Substitutions in a minibinder against a head-tail connector protein

The target is a head-tail connector protein from Eubacteriales.

Target sequence: MELIDDAMQYAHAEESKDQVQPLFDAVYAYITNAIEEKDPEKNDNNPIFRLAVKMLFAQWYDDRSQEKGLSKLAFGLRAVIDQIQNGSGGDENAGG

Starting binder, the first reference: SLSPEEAKELARLFAKLINYQRKLQKLMPESEDEEVREIIEILKRRIREVIEELKRIMSPEDVAEVEEILREVN

Co-folded model of the target and the binder:
Amino acid sequence: MELIDDAMQYAHAEESKDQVQPLFDAVYAYITNAIEEKDPEKNDNNPIFRLAVKMLFAQWYDDRSQEKGLSKLAFGLRAVIDQIQNGSGGDENAGG
Amino acid sequence: SLSPEEAKELARLFAKLINYQRKLQKLMPESEDEEVREIIEILKRRIREVIEELKRIMSPEDVAEVEEILREVN
């Protein structure tokens, strides 16, 4: 089962795949930016990675309805931007 | 439902888990070396610590799914 299909089933998404693709892509990028392995074939077959993607997708899918006025893409894009800023840009939120 | 901050922390913890597990997998073929075994034990401890942090954010049902997958991978 493709990961986006698995994530949609896990989140009980009623929209079409095309409608949620931007959110899925944001989740996928968010997690891959934080891990060392960048090969999609290895990640898509890693059960821990698959669980991470579908859980975060479900969470962001649910949370987008609580964030009045925000689109699915804007919500996910904000999270990716925050992740990049915590990397090596001189911002430190917490040790570690 | 998690807050935006909790969702980001969830993702960070999963990324650590993925990275530590992969390092563990790379070292296991050399586990006869005593120094490698020490590193393996450190990685196992760090993985357990990540799981304990995940337990503080996720529901018991979600934690059970994570633990089941980790049992099957390890």

All structures and binding effects here are computed, not measured.

Q: In the binder, Asn19 hydrogen-bonds to the backbone of target Ala34 and Glu36, and Arg22 forms a salt bridge with that glutamate. Binder Gln25 has no lasting contact, while Asp62 hydrogen-bonds to target Tyr10 and lies against Met55. Is N19D/R22N/Q25E/D62L predicted to bind better or worse?

A: Worse. The binder settles differently, with no new side chain holding a contact. The shift prevents blaming any one substitution.

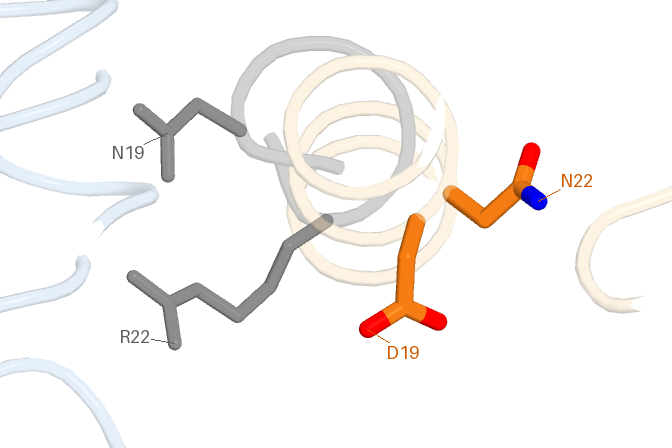
N19D and R22N, with the old binder overlaid on the new pose and no target residue near enough to draw; close-ups show old side chains gray, new ones orange and target residues blue. In every panel, a dashed line is a polar contact in that particular model; some don't hold up in repeat predictions, and the text doesn't count them.

Q: Binder Ala7 grazes target Leu56, Gln59 and Trp60, and Lys8 grazes target Tyr30. Binder Asp62 meets target Tyr10 and Met55, and Val66 meets target Leu51. Any predicted penalty from A7L/K8Y/D62L/V66Y?

A: Yes, a large one. No reliable pose emerges. Added bulk may crowd the interface, though the cause is not isolated.

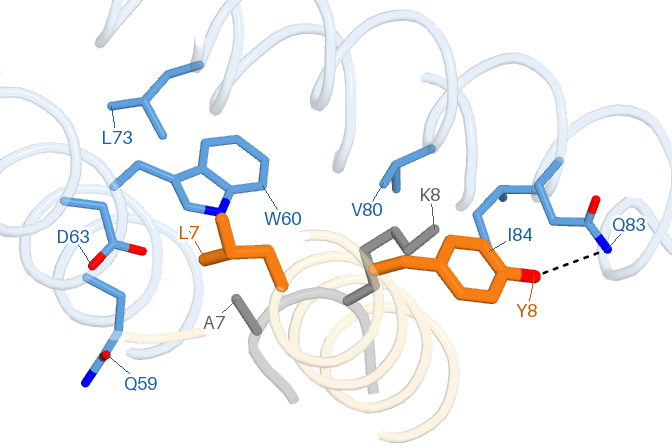
A7L and K8Y, with target residues including Gln59, Trp60 and Asp63.

Q: Binder Ala7, in helix 1, only brushes target Leu56, Gln59 and Trp60. Is A7V alone favourable or unfavourable?

A: Neither; the prediction is about neutral, so the reference stays. Val7 rests against target Leu56 and Trp60, and binder Ala11 also reaches that leucine. There seems to be room for valine, but little reward.

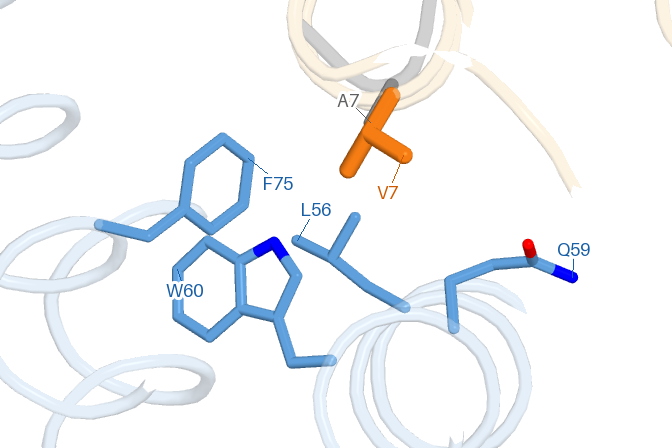
A7V beside target Leu56, Gln59 and Trp60.

Q: Binder Ala11 touches target Tyr30, Ile18 nestles among target Ile35, Ile48 and Phe49, and Glu65 lies against target Leu51. How does A11L/I18A/E65Q compare with the reference?

A: It is predicted to bind far more weakly, and its placement is uncertain. Alanine may leave a hydrophobic hollow unfilled at position 18, or leucine may crowd position 11.

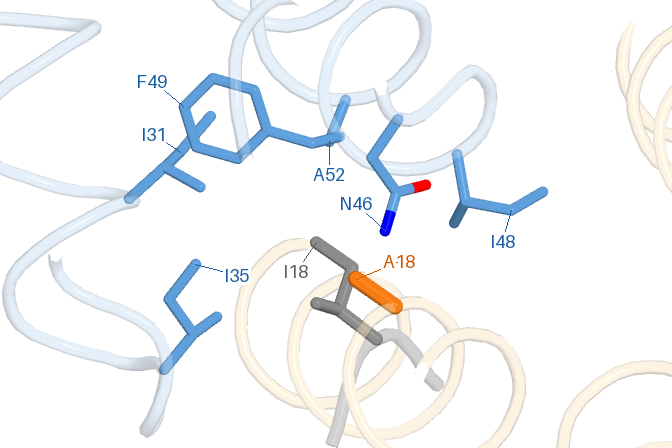
I18A among target residues including Ile35, Ile48 and Phe49.

Q: Binder Leu17 rests on target Ile48, Glu65 on target Leu51, and Ile69 on target Pro47 and Leu51. Would L17E/E65R/I69F bind better or worse?

A: Much worse, with modelled binding dropping and no dependable pose. A charge against target Ile48 is plausibly costly, but the charge reversal and larger ring could also contribute.

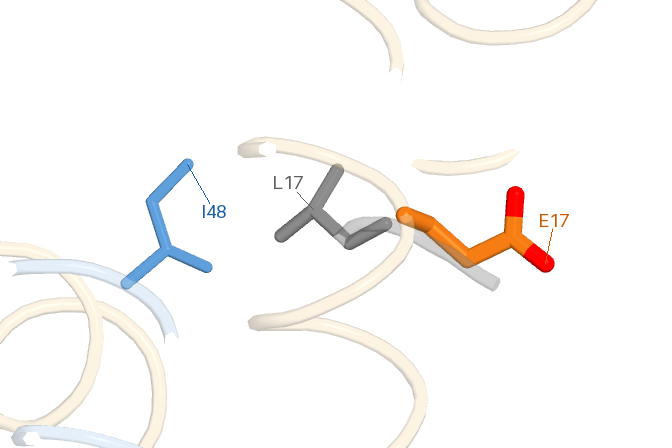
L17E near target Ile48, with the mutant overlaid on the reference pose.

Q: Binder Asn19 lies against target Ile35 and Glu36 and hydrogen-bonds to the backbone of Ala34 and Glu36. Does N19F carry a penalty?

A: Yes, a heavy predicted one, leaving no trustworthy pose. Phenylalanine's side chain cannot make those hydrogen bonds and is probably too bulky beside this target loop.

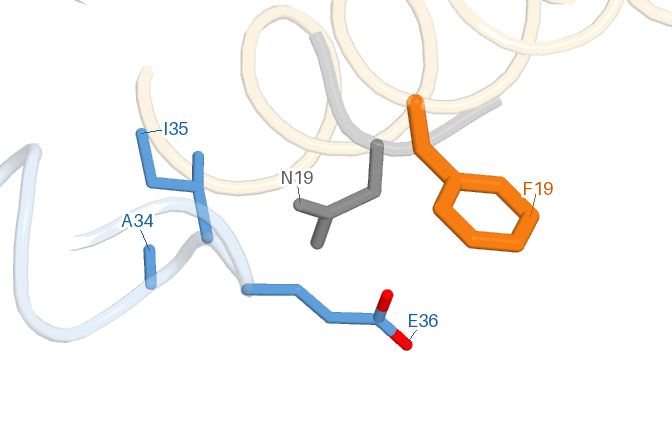
N19F beside target Ala34, Ile35 and Glu36.

Q: Binder Leu2 touches target Gln59 and hydrogen-bonds to it through the backbone. Binder Ala15 meets target Ala34, Val73 meets target Pro47, and Leu27 has no regular partner. Is L2V/A15S/L27D/V73L favourable or unfavourable?

A: Strongly unfavourable in the prediction. The binder adopts another pose, where none of these positions keeps a contact. Disturbed nonpolar packing is one possible cause.

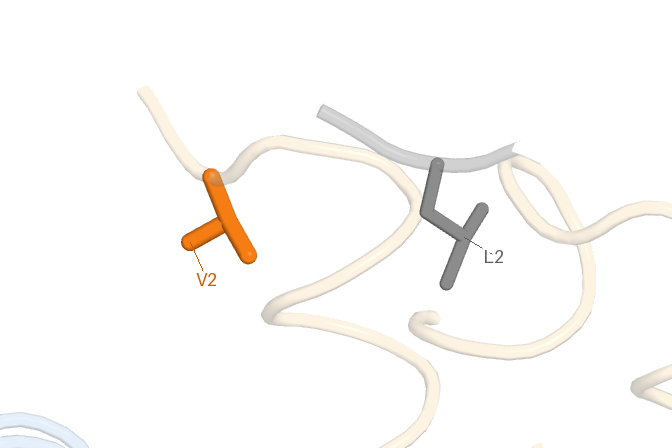
L2V, with the old binder overlaid on the new pose and no target residue within drawing range.

Q: Binder Asn19 bonds to the target's backbone, Arg22 pairs with target Glu36, and Val50, in helix 2, makes no stable contact. How does N19K/R22K/V50I bind?

A: It is expected to bind far more weakly than the reference, with no convincing pose. Although lysine might seem suited to the acidic target loop, it may be too long for position 19.

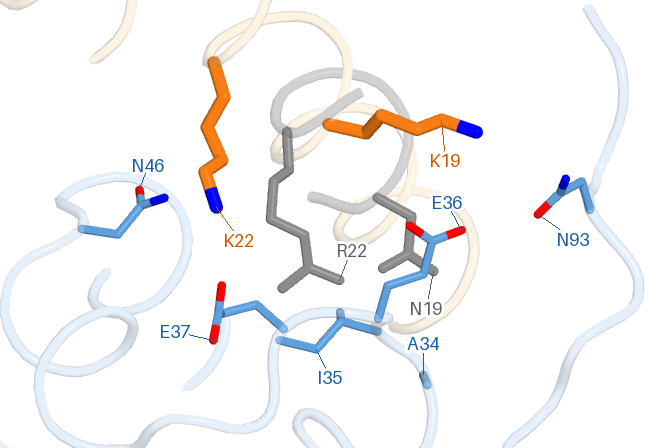
N19K and R22K, with target residues including Glu36, Glu37 and Asn46.

Q: Binder Leu2, in the N-terminal loop, leans on target Gln59 and hydrogen-bonds to it through the backbone. Is L2S better or worse?

A: Far worse; predicted binding drops and the pose becomes unreliable. Serine retains the backbone groups, so leucine's side chain probably matters, perhaps by holding this end in place.

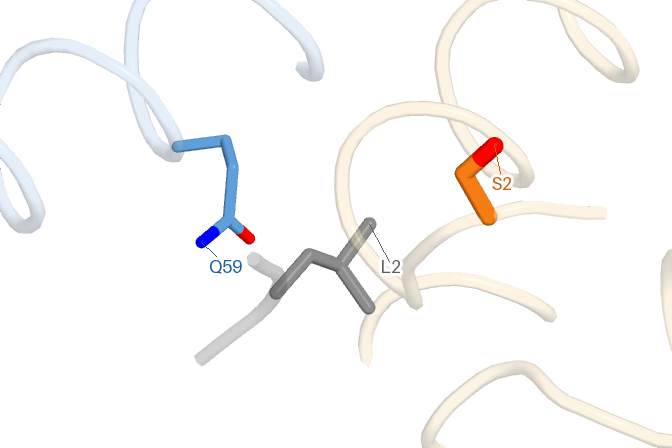
L2S near target Gln59, with the mutant overlaid on the reference pose.

Q: Binder Asn19 bonds to the backbone of target Ala34 and Glu36, Met58 touches target Met55, and Val73 touches target Pro47. Any penalty from N19D/M58I/V73I?

A: None; it brings a predicted bonus and becomes the reference. Asp19 lies against target Ile35 and Glu36, keeping a hydrogen bond to the glutamate's backbone despite their like charges. Ile58 holds no lasting contact, while Ile73 covers target Pro47 and Ile48. That added hydrophobic cover may help, but credit cannot be divided. Since N19D also appeared in the weaker first mutant, its context evidently matters.

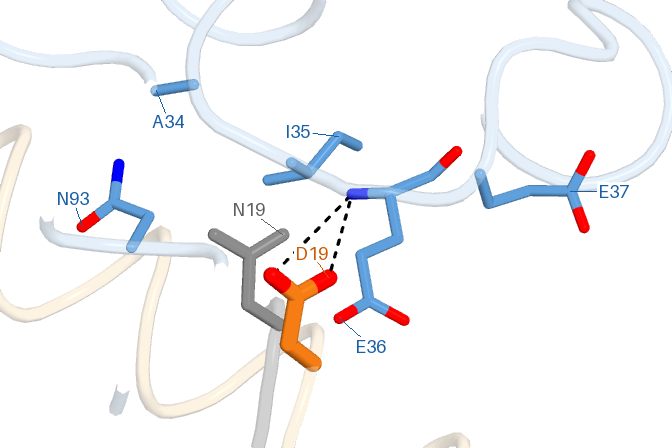
N19D beside target Ala34, Ile35, Glu36 and Glu37.

Q: Binder Leu2 contacts target Gln59, Ala11 contacts target Tyr30, and Asp19 contacts target Ile35 and Glu36. Is L2Y/A11G/D19E favourable or unfavourable?

A: Very unfavourable as modelled, with no clear placement. Glycine may loosen helix 1, and the larger tyrosine and glutamate may fit poorly.

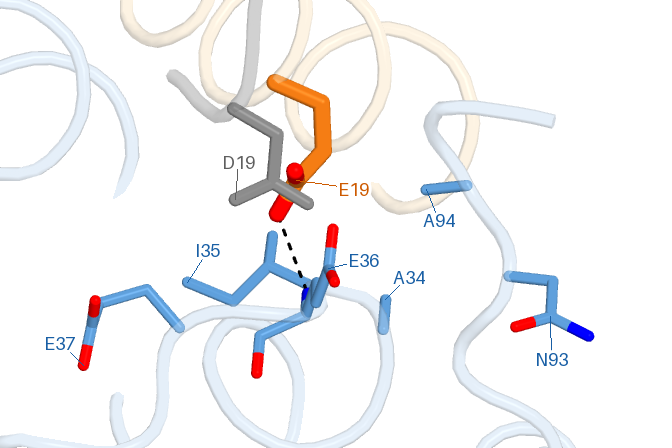
D19E, with target residues including Ile35, Glu36 and Glu37.

Q: Binder Tyr20, in helix 1, has no persistent target contact. How does Y20T compare with the reference?

A: It is predicted to bind much more weakly, without a credible pose. The contacts do not explain this. Threonine is a poorer helix former, and the lost ring may support the binder's own fold.

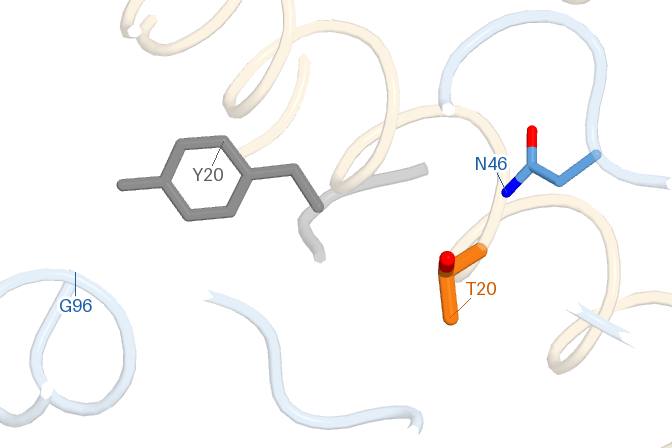
Y20T with target Asn46 and Gly96, the mutant overlaid on the reference pose.

Q: In the current reference, binder Arg22 lies against target Glu37. Does R22N alone bind better or worse?

A: Better; predicted binding improves, making this the reference. Asn22 hydrogen-bonds to target Asn46, so a short amide seems to suit this spot better than a long, flexible cation. The substitution that belonged to the weaker first mutant helps in this background.

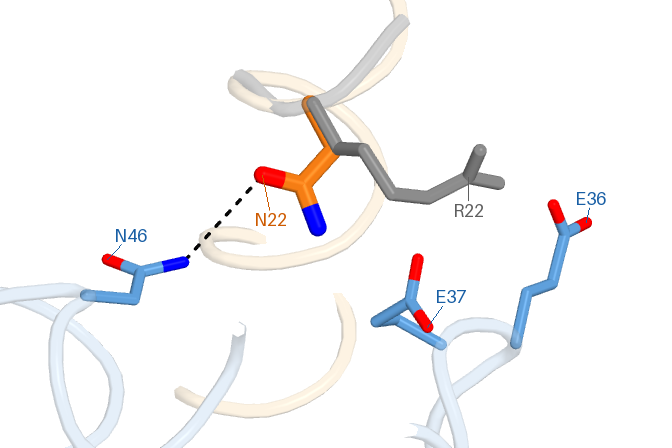
R22N near target Glu36, Glu37 and Asn46.

Q: Binder Ala15 touches target Ala34, Asp19 bonds to the backbone of target Glu36, and Lys23 forms a salt bridge with that glutamate. Any penalty from A15N/D19E/K23R?

A: Yes, a large computed penalty. Asn15 meets target Ala34 and Ile35 and bonds to the Glu36 backbone. However, Glu19 retains only an unfavourable closeness to that glutamate's charge, Arg23 loses the salt bridge, and binder Ile73 leaves target Pro47. These losses probably outweigh the new bond.

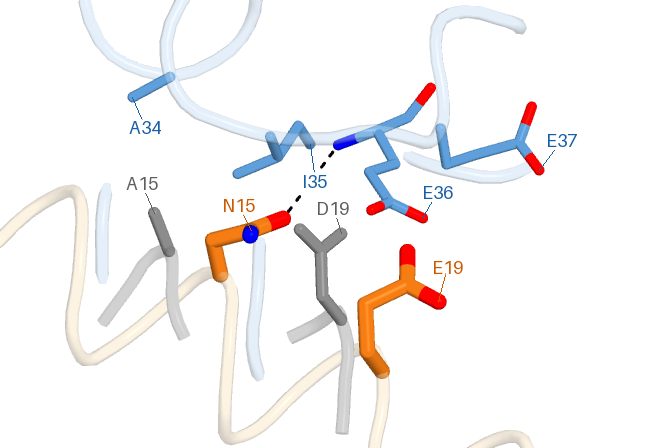
D19E and A15N beside target Ala34, Ile35, Glu36 and Glu37.

Q: Binder Ala7 skims target Leu56 and Trp60, and Phe14 sits on target Leu51, Ala52 and Met55. Binder Met28 has no regular partner, and Ile69 covers target Pro47, Ile48 and Leu51. Is A7V/F14M/M28K/I69V favourable or unfavourable?

A: Favourable in the prediction, and all four substitutions enter the reference. Val7 meets target Gln59, and binder Ala11 gains target Leu56. Met14 touches target Ile48, Ala52 and Met55, Val69 keeps the isoleucine's partners, and Lys28 makes no lasting contact. Flexible methionine and smaller valine may let the helices seat more closely. A7V alone was neutral earlier, and nothing isolates the others.

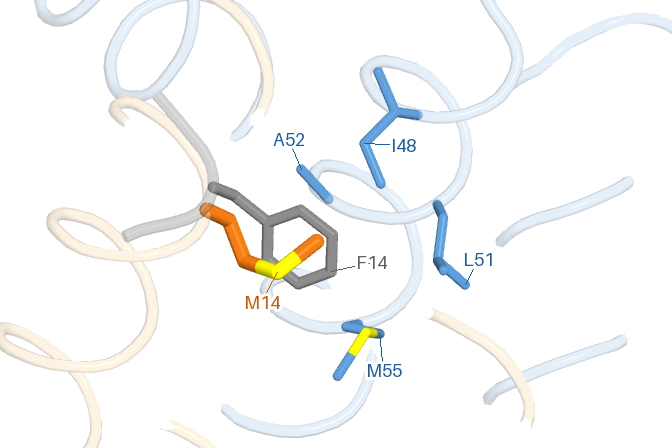
F14M among target Ile48, Leu51, Ala52 and Met55.

Q: Binder Leu2 rests on target Gln59, Ser3 has no stable contact, Lys23 pairs with target Glu36, and Ile58 grazes target Met55. How does L2F/S3N/K23W/I58M bind?

A: It is predicted to bind far more weakly than the reference. Phe2 touches the target's Gln59 and Asp62, Asn3 finds no partner, and Met58 rests on target Met55. Trp23 lies against target Glu36 and hydrogen-bonds to it. Losing the salt bridge or leucine's fit may cost more than these contacts return.

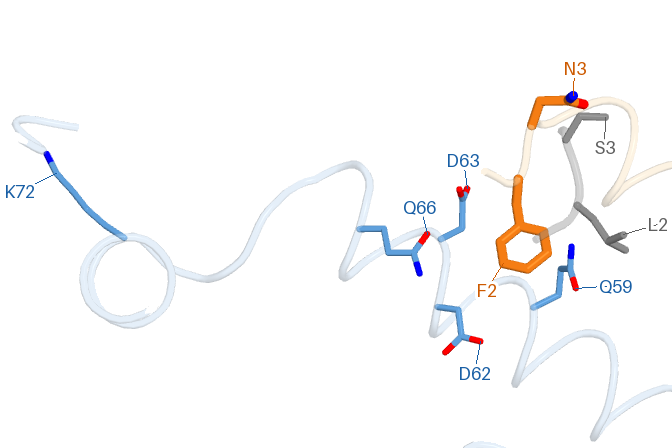
L2F and S3N, with target residues including Gln59, Asp62 and Asp63.

The best design carries A7V, F14M, N19D, R22N, M28K, M58I, I69V and V73I. It has a confidently modelled interface and is predicted to bind far better than the start.

Final sequence: SLSPEEVKELARLMAKLIDYQNKLQKLKPESEDEEVREIIEILKRRIREVIEELKRIISPEDVAEVEEVLREIN

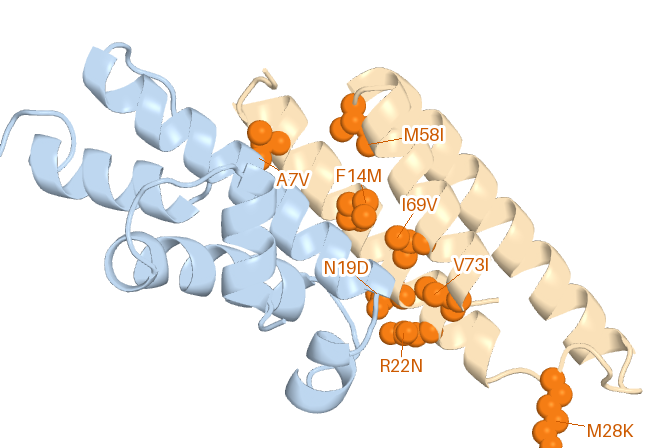
The final complex, with the target pale blue, the binder pale orange and side chains that differ from the start as orange spheres.

The predictions favour moderately sized nonpolar side chains over the target's hydrophobic patch of Ile35, Pro47, Ile48, Phe49, Leu51, Ala52 and Met55. Binder Met14, Leu17 and Ile18 cover it from helix 1, and Val66, Val69, Leu70 and Ile73 from helix 3. Small alanines at binder positions 11 and 15 fit against target Tyr30 and Ala34, while binder Glu65 hydrogen-bonds to target Tyr10.

Along the target's loops, they favour short polar side chains: aspartate or asparagine at binder position 19 for the backbone around Glu36, and asparagine at 22 for Asn46. Binder Lys23 supplies a salt bridge to target Glu36.

The clearest things to avoid are serine in place of binder Leu2, phenylalanine at 19 and threonine in place of Tyr20, each a large predicted loss alone. Every other mutant replacing Leu2 or lengthening residue 19 also fares poorly, as do those adding charge or aromatic bulk over the hydrophobic patch, though that evidence comes from combined substitutions.